# Nanobody variants against a YlxR domain-containing protein

Target, a YlxR domain-containing protein from Microbacteriaceae: MVPVRTCVACRERAARTELLRVVVHEDRLVVDDRAVLPGRGAWVHPTVHCLDRAVTRGFLLRALRVSGKPDISPLENRLKKLMDN

Starting nanobody, numbered sequentially along the chain: EVQLVESGGGLVQPGRSLTLSCAASGFWVYISAMGWYRQAPGKQRELVAAIGIFIIEYADSVKGRFTISRDNAKNSIYLQMNSLRPEDTALYYCAREEFVEDDDEITYWGQGTQVTVSS

Folding the sequences together gives this model.
Amino acid sequence: MVPVRTCVACRERAARTELLRVVVHEDRLVVDDRAVLPGRGAWVHPTVHCLDRAVTRGFLLRALRVSGKPDISPLENRLKKLMDN
Amino acid sequence: EVQLVESGGGLVQPGRSLTLSCAASGFWVYISAMGWYRQAPGKQRELVAAIGIFIIEYADSVKGRFTISRDNAKNSIYLQMNSLRPEDTALYYCAREEFVEDDDEITYWGQGTQVTVSS
């Protein structure tokens, strides 16, 4: 049975394999594709809509308890790939 | 403290261009939902353009003429207004939208900058 997680942007439950895990690593918001990085993780659909909302509406930063100025470049790169496809 | 300071308004002839600027402080623009709104005398405030990370929306009345943009280094957003028309005359506001789980949504407004398009 595949674990189920909740997308922080749309609040829908989905199989873990359908969501991206995001963690904070060295002040960066990193996509943990293999779900192996330590620390607090947040889950979000790999869509432009959910990723954009997760950041701009504060859902992701609140879930990860980020208080500083995070580097969101890894998420921006993933969003760019999604928009190009 | 969240602050939004608009500038760049003025009196221009129809068909000319203006660039509005919004300098933000108290938060980082690069991770925020931002927008430009306008209010003409006797009318309700209306959305002109909104910008997220990659999602950009425009009011139908300004599509193809106005462009919203962001400069993360200056913590600012801009509105390039081309082919201005008399109906674009309004007080233009910079806005930030934030979702607060205890409340649905909070909008922060600047003081506004006047744009007047007249012969």

Every structure and binding outcome described here came from computation, with no experimental measurement behind it.

## Tyrosine for Trp28, leucine for Ile31

The first mutant, with tyrosine in place of Trp28 and leucine in place of Ile31 in the nanobody's CDR1, was a predicted loss. In the parent, Trp28 lay against the target's Gly68 and Lys69, and Ile31 against its Val55 and Ile72. The mutant could not be placed reliably, and this pairing could not separate the two swaps' effects.

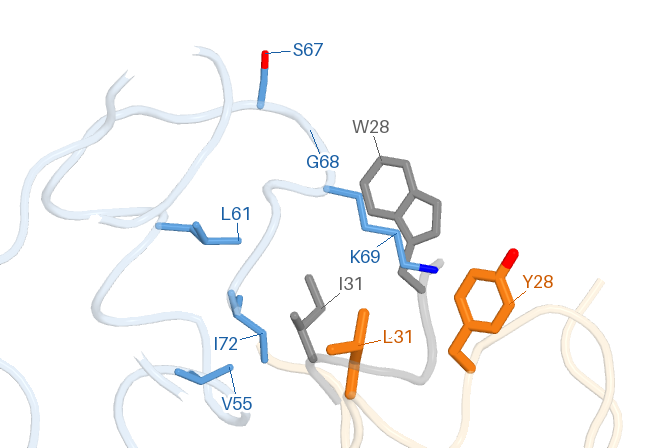
Leucine for Ile31 and tyrosine for Trp28, old side chains gray and new orange, with target Val55, Gly68, Lys69 and Ile72 in blue. Dashes in these pictures mark polar contacts in a single prediction; some don't hold up in repeat predictions, and the text doesn't count them.

## Isoleucine for Tyr30, asparagine for Gly52

The calculation disfavored isoleucine in place of Tyr30 in CDR1 combined with asparagine in place of Gly52 in CDR2. Tyr30 had touched target Lys69 and Ile72 and hydrogen-bonded to the backbone of target Pro70, while Gly52 only grazed target Asp52 and Thr56. No dependable complex emerged, but a lost hydrogen bond and crowding at the glycine were both plausible causes.

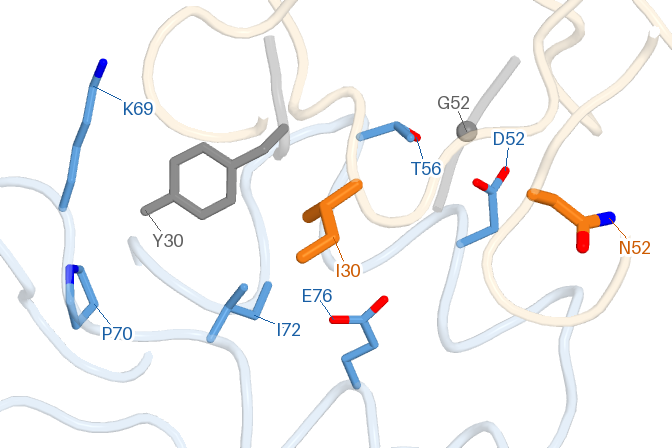
Isoleucine for Tyr30 and asparagine for Gly52, with target Asp52, Thr56, Lys69 and Pro70.

## Arginine for Ile53

With arginine in place of Ile53 in CDR2, the nanobody was less likely to bind, by the model. The isoleucine had nestled among target Asp52, Val55, Thr56 and Leu79, its backbone bonded to that aspartate. The arginine's position was uncertain, but a long, charged side chain probably suited this partly hydrophobic patch poorly.

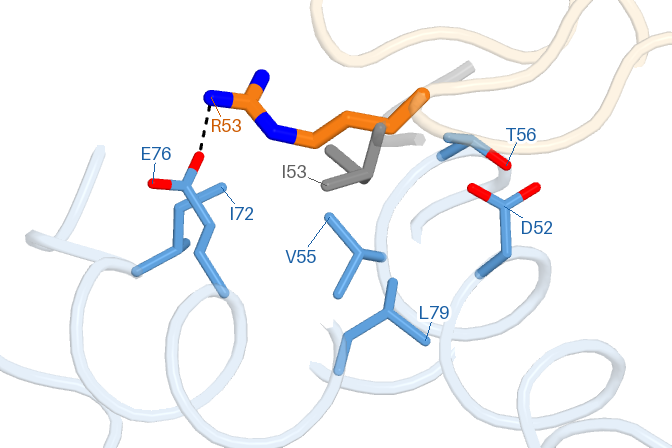
Arginine for Ile53, with target Asp52, Val55, Thr56 and Leu79.

## Aspartate for Trp28, asparagine for Phe99

Aspartate in place of Trp28, with asparagine in place of Phe99 in CDR3, left predicted binding about unchanged. Asp28 made no consistent contact. Phe99 had rested on target Arg57 and Phe59, its backbone bonded to target Arg62; Asn99 still met Phe59 and bonded to Arg57 backbone to backbone.

Elsewhere in the nanobody, Tyr30 traded target Lys69 and Pro70 for Glu76, Ala33 gained a backbone bond with target Thr56, and Ile53 lost its packing against target Asp52. These shifts may have cancelled out, and the parent was retained.

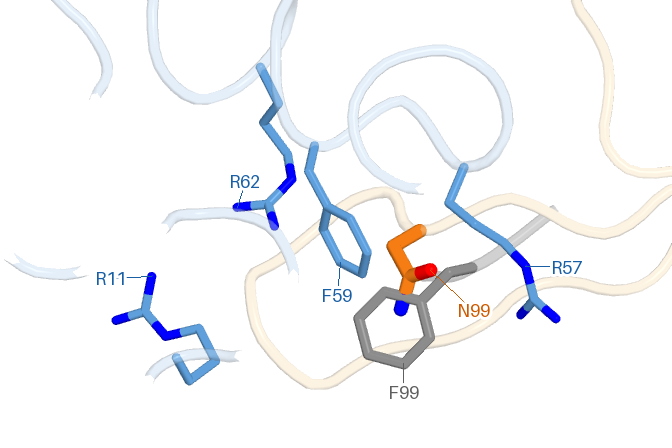
Asparagine for Phe99, with target Arg57, Phe59 and Arg62.

## Aspartate for both Trp28 and Phe99

Putting aspartate in place of both Trp28 and Phe99 brought a predicted loss, with no trustworthy pose. Only position 99 differed from the preceding mutant, so aspartate fared worse there than asparagine despite the target's nearby arginines. Perhaps a charge was costly to bury against target Phe59, or the amide's hydrogen-bond donor was missed.

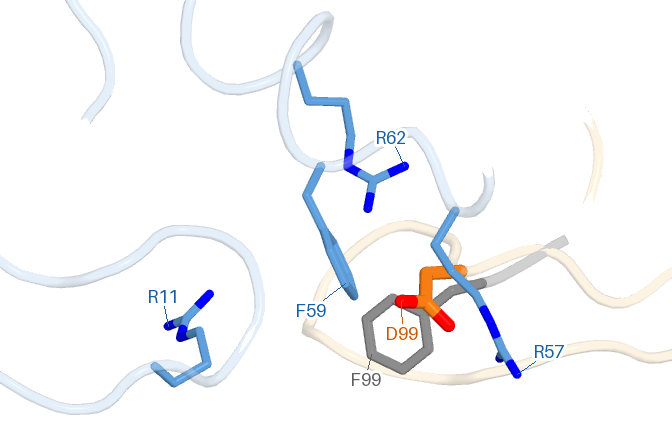
Aspartate for Phe99, with target Arg57, Phe59 and Arg62.

## Tyrosine for Ser32, methionine for Phe99

Tyrosine in place of Ser32 in CDR1, together with methionine in place of Phe99, was disfavored by the calculation. Ser32 had just brushed target Thr56, and Phe99 had offered a ring to target Arg57 and Phe59. Without a settled complex, neither the added bulk nor the missing ring could be singled out.

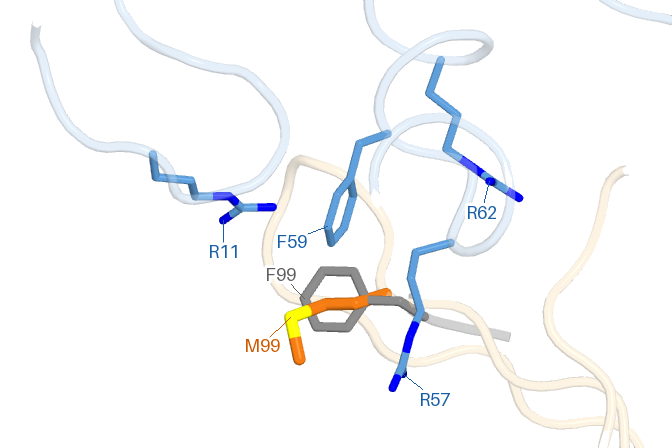
Methionine for Phe99, with target Arg57, Phe59 and Arg62.

## Valine for Tyr30

A single swap, valine in place of Tyr30, gave a predicted loss. Its contacts could not be assigned, but valine lacks both the ring that met target Lys69 and Ile72 and a hydroxyl to bond with the target's Pro70 backbone. Isoleucine shared those deficits, suggesting that a branched hydrophobic residue was not enough here.

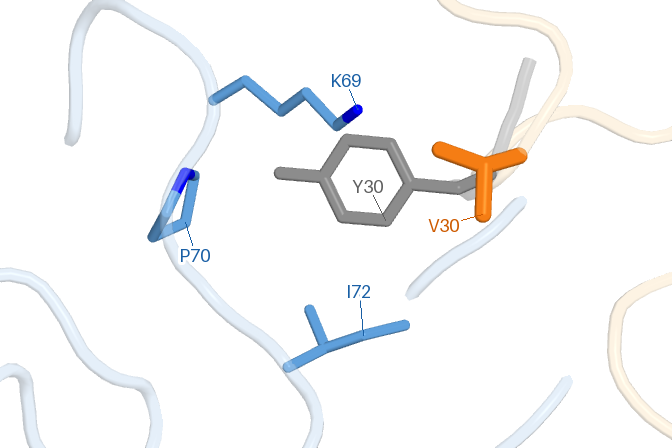
Valine for Tyr30, with target Lys69, Pro70 and Ile72.

## Leucine for Ile31

On its own, leucine in place of Ile31 made binding less likely, by the model, and left the pose in doubt. The two side chains differ only in branching, so the fit against target Val55 and Ile72 appeared sensitive to shape. This swap could have accounted for the first mutant's loss.

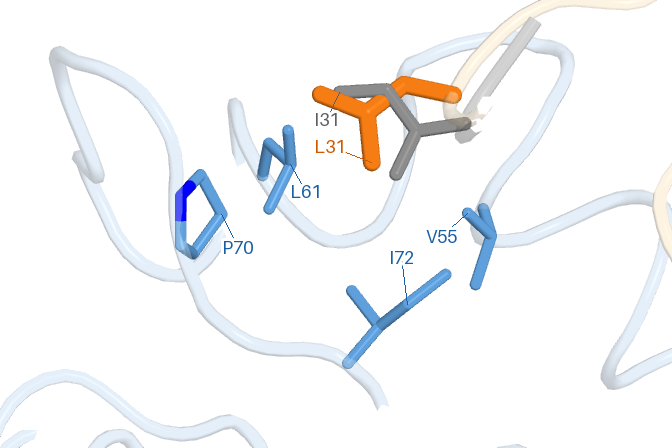
Leucine for Ile31, with target Val55, Leu61 and Ile72.

## Glutamate for Trp28, tyrosine for Val100

Glutamate in place of Trp28 and tyrosine in place of Val100 in CDR3 together produced a predicted loss. The swaps removed the indole from target Gly68 and Lys69 and added bulk where valine had scarcely reached target Arg62. No clear arrangement resulted, leaving the cause unresolved.

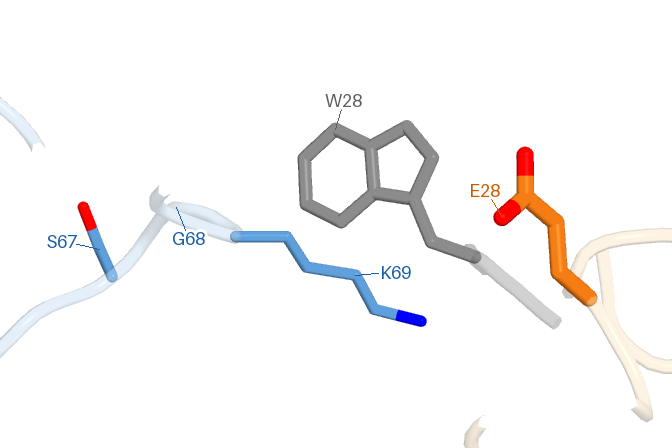
Glutamate for Trp28, with target Ser67, Gly68 and Lys69.

## Isoleucine for Gly52, leucine for Ile53

The mutant carrying isoleucine in place of Gly52 and leucine in place of Ile53 was disfavored by the calculation. Both positions had faced the target helix bearing Asp52 and Thr56. Replacing glycine might have crowded that helix or strained CDR2, but neither swap was isolated and the pose was unreliable. The starting design remained the parent.

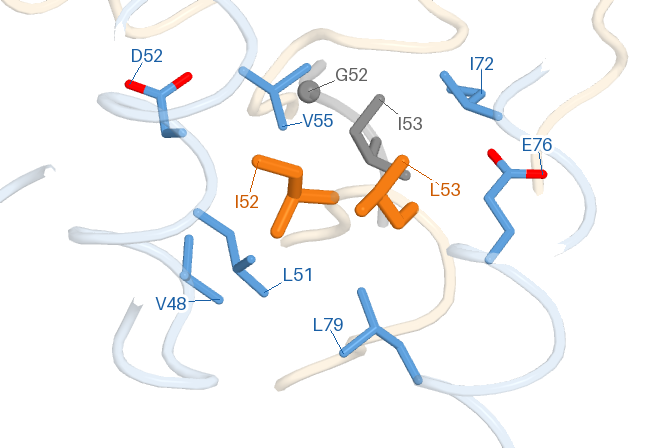
Isoleucine for Gly52 and leucine for Ile53, with target Asp52, Val55 and Leu79.

## Valine for Phe54

Valine in place of Phe54 in CDR2 was a predicted gain, and this mutant became the parent. Phenylalanine had spanned target Glu76, Leu79, Lys80 and Met83; valine kept only the hydrophobic pair, Leu79 and Met83, along with the backbone bond to target Asp52. The nanobody's Ile53 now reached target Glu76, while its Trp28 left target Gly68. The smaller side chain may have let CDR2 seat more comfortably.

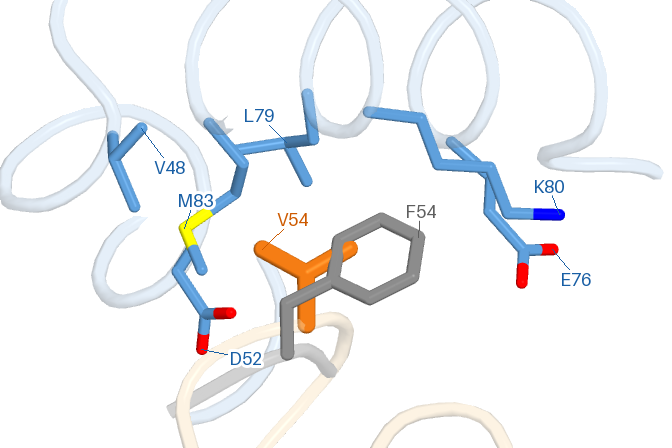
Valine for Phe54, with target Glu76, Leu79, Lys80 and Met83.

## Leucine for Ile53, aspartate for Val100

The calculation favored leucine in place of Ile53 paired with aspartate in place of Val100, and both were carried forward. Leucine kept the backbone bond to target Asp52 and all of isoleucine's packing partners except target Glu76. Asp100, like valine, hardly touched target Arg62, though their opposite charges may have helped. Nanobody Ala33 also settled against target Thr56 and Arg57, bonding backbone to backbone with the threonine. Neither swap could take the credit alone.

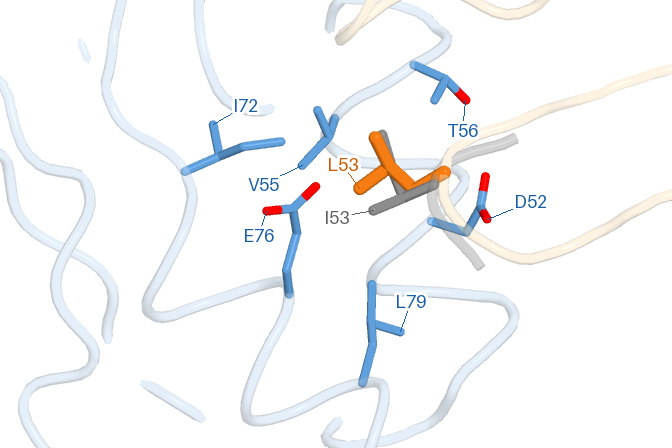
Leucine for Ile53, with target Asp52, Val55, Ile72 and Leu79.

## Phenylalanine for Ile31

Phenylalanine in place of Ile31 caused a large predicted loss against the new parent. No convincing complex was found, and the ring was probably too bulky for the space isoleucine had filled beside target Val55 and Ile72. As with leucine, being hydrophobic did not suffice.

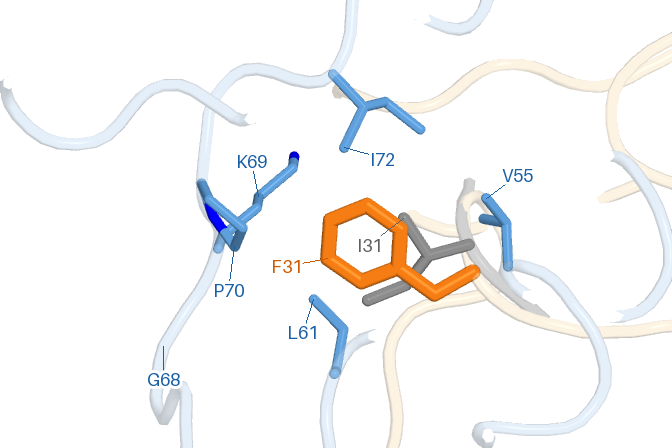
Phenylalanine for Ile31, with target Val55, Pro70 and Ile72.

## Serine for Ile31, methionine for Val54

With serine in place of Ile31 and methionine in place of Val54, the nanobody was far less likely to bind, by the model. Its placement was uncertain. Small, polar serine would presumably cover target Val55 and Ile72 poorly, although the longer methionine near target Leu79 and Met83 could also have contributed.

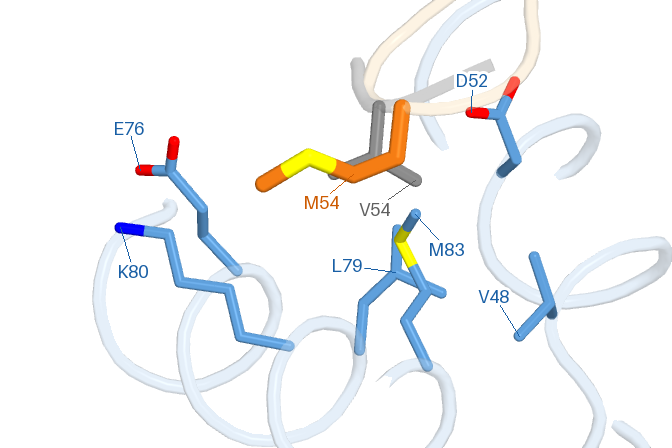
Methionine for Val54, with target Asp52, Leu79 and Met83.

## Threonine for Glu97, asparagine for Phe99

In CDR3, threonine in place of Glu97 and asparagine in place of Phe99 yielded a predicted gain and a new parent. Glu97 had formed a salt bridge with target Arg57, which threonine simply leaned against. Asn99 gave up the ring's packing with target Arg53 and Arg57 but added a hydrogen bond to Arg57, keeping the contact with target Phe59 and the backbone bonds to target Arg57 and Arg62. Nanobody Ala33 lost touch with Arg57. Together, the smaller polar residues may have accommodated that arginine better.

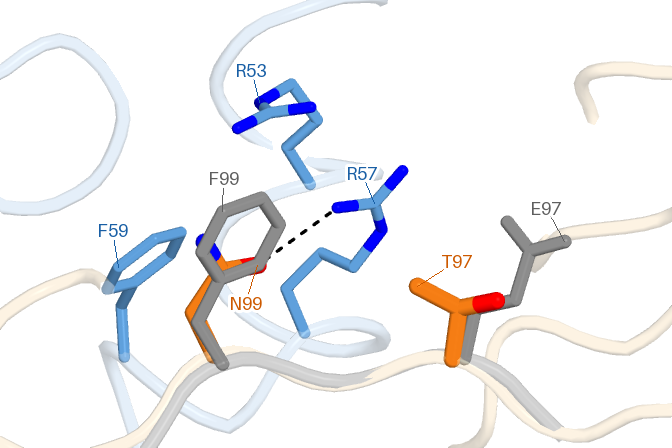
Asparagine for Phe99 and threonine for Glu97, with target Arg53, Arg57 and Phe59.

## Asparagine for Val54, tryptophan for Glu105

Asparagine in place of Val54, with tryptophan in place of Glu105 in CDR3, was strongly disfavored by the calculation. Asn54 retained the backbone bond to target Asp52 and the contact with target Met83 but lost target Leu79. Trp105 lay against target Arg57, where glutamate had made a salt bridge. Losing the hydrophobic contact, the charge pair or both could explain the drop.

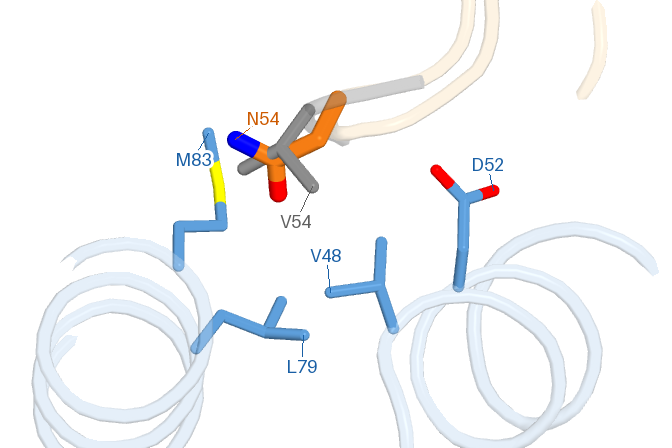
Asparagine for Val54, with target Asp52, Leu79 and Met83.

## The resulting design and the target's preferences

The best design carried leucine in place of Ile53, valine in place of Phe54, threonine in place of Glu97, asparagine in place of Phe99 and aspartate in place of Val100. It was a large predicted gain over the start, with a confidently modelled interface.

Its sequence: EVQLVESGGGLVQPGRSLTLSCAASGFWVYISAMGWYRQAPGKQRELVAAIGLVIIEYADSVKGRFTISRDNAKNSIYLQMNSLRPEDTALYYCARTENDEDDDEITYWGQGTQVTVSS

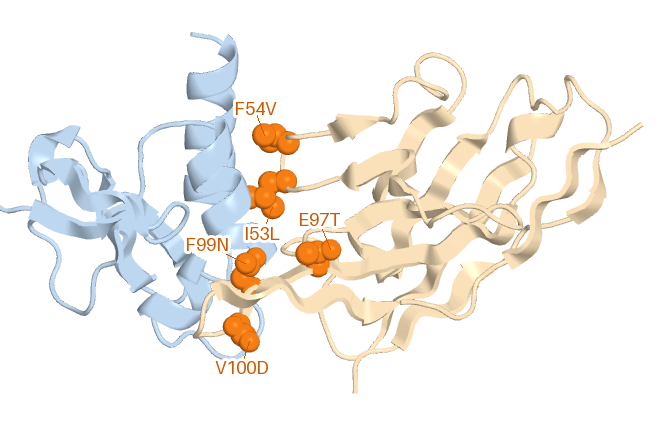
The whole final complex, target pale blue and nanobody pale orange, with side chains that differ from the start as orange spheres.

In CDR1, the predictions favored tyrosine at 30, reaching the target's Lys69 to Ile72 loop, and isoleucine at 31, fitted against target Val55 and Ile72. Trp28 seemed less essential, though it was never changed alone. In CDR2, they favored keeping Gly52, with an aliphatic residue at 53 and compact valine at 54 to cover target Val55, Leu79 and Met83. Backbone bonds tied nanobody residues 53 to 55 to target Asp52, and Ala33 to target Thr56.

For CDR3, the calculation preferred a polar, acidic surface facing target Arg57 and Arg62, with Thr97 and Asn99 together and the Glu105 salt bridge intact. The clearest things to avoid, by the model, were valine at nanobody position 30, leucine or phenylalanine at 31, arginine at 53, and aspartate rather than asparagine at 99.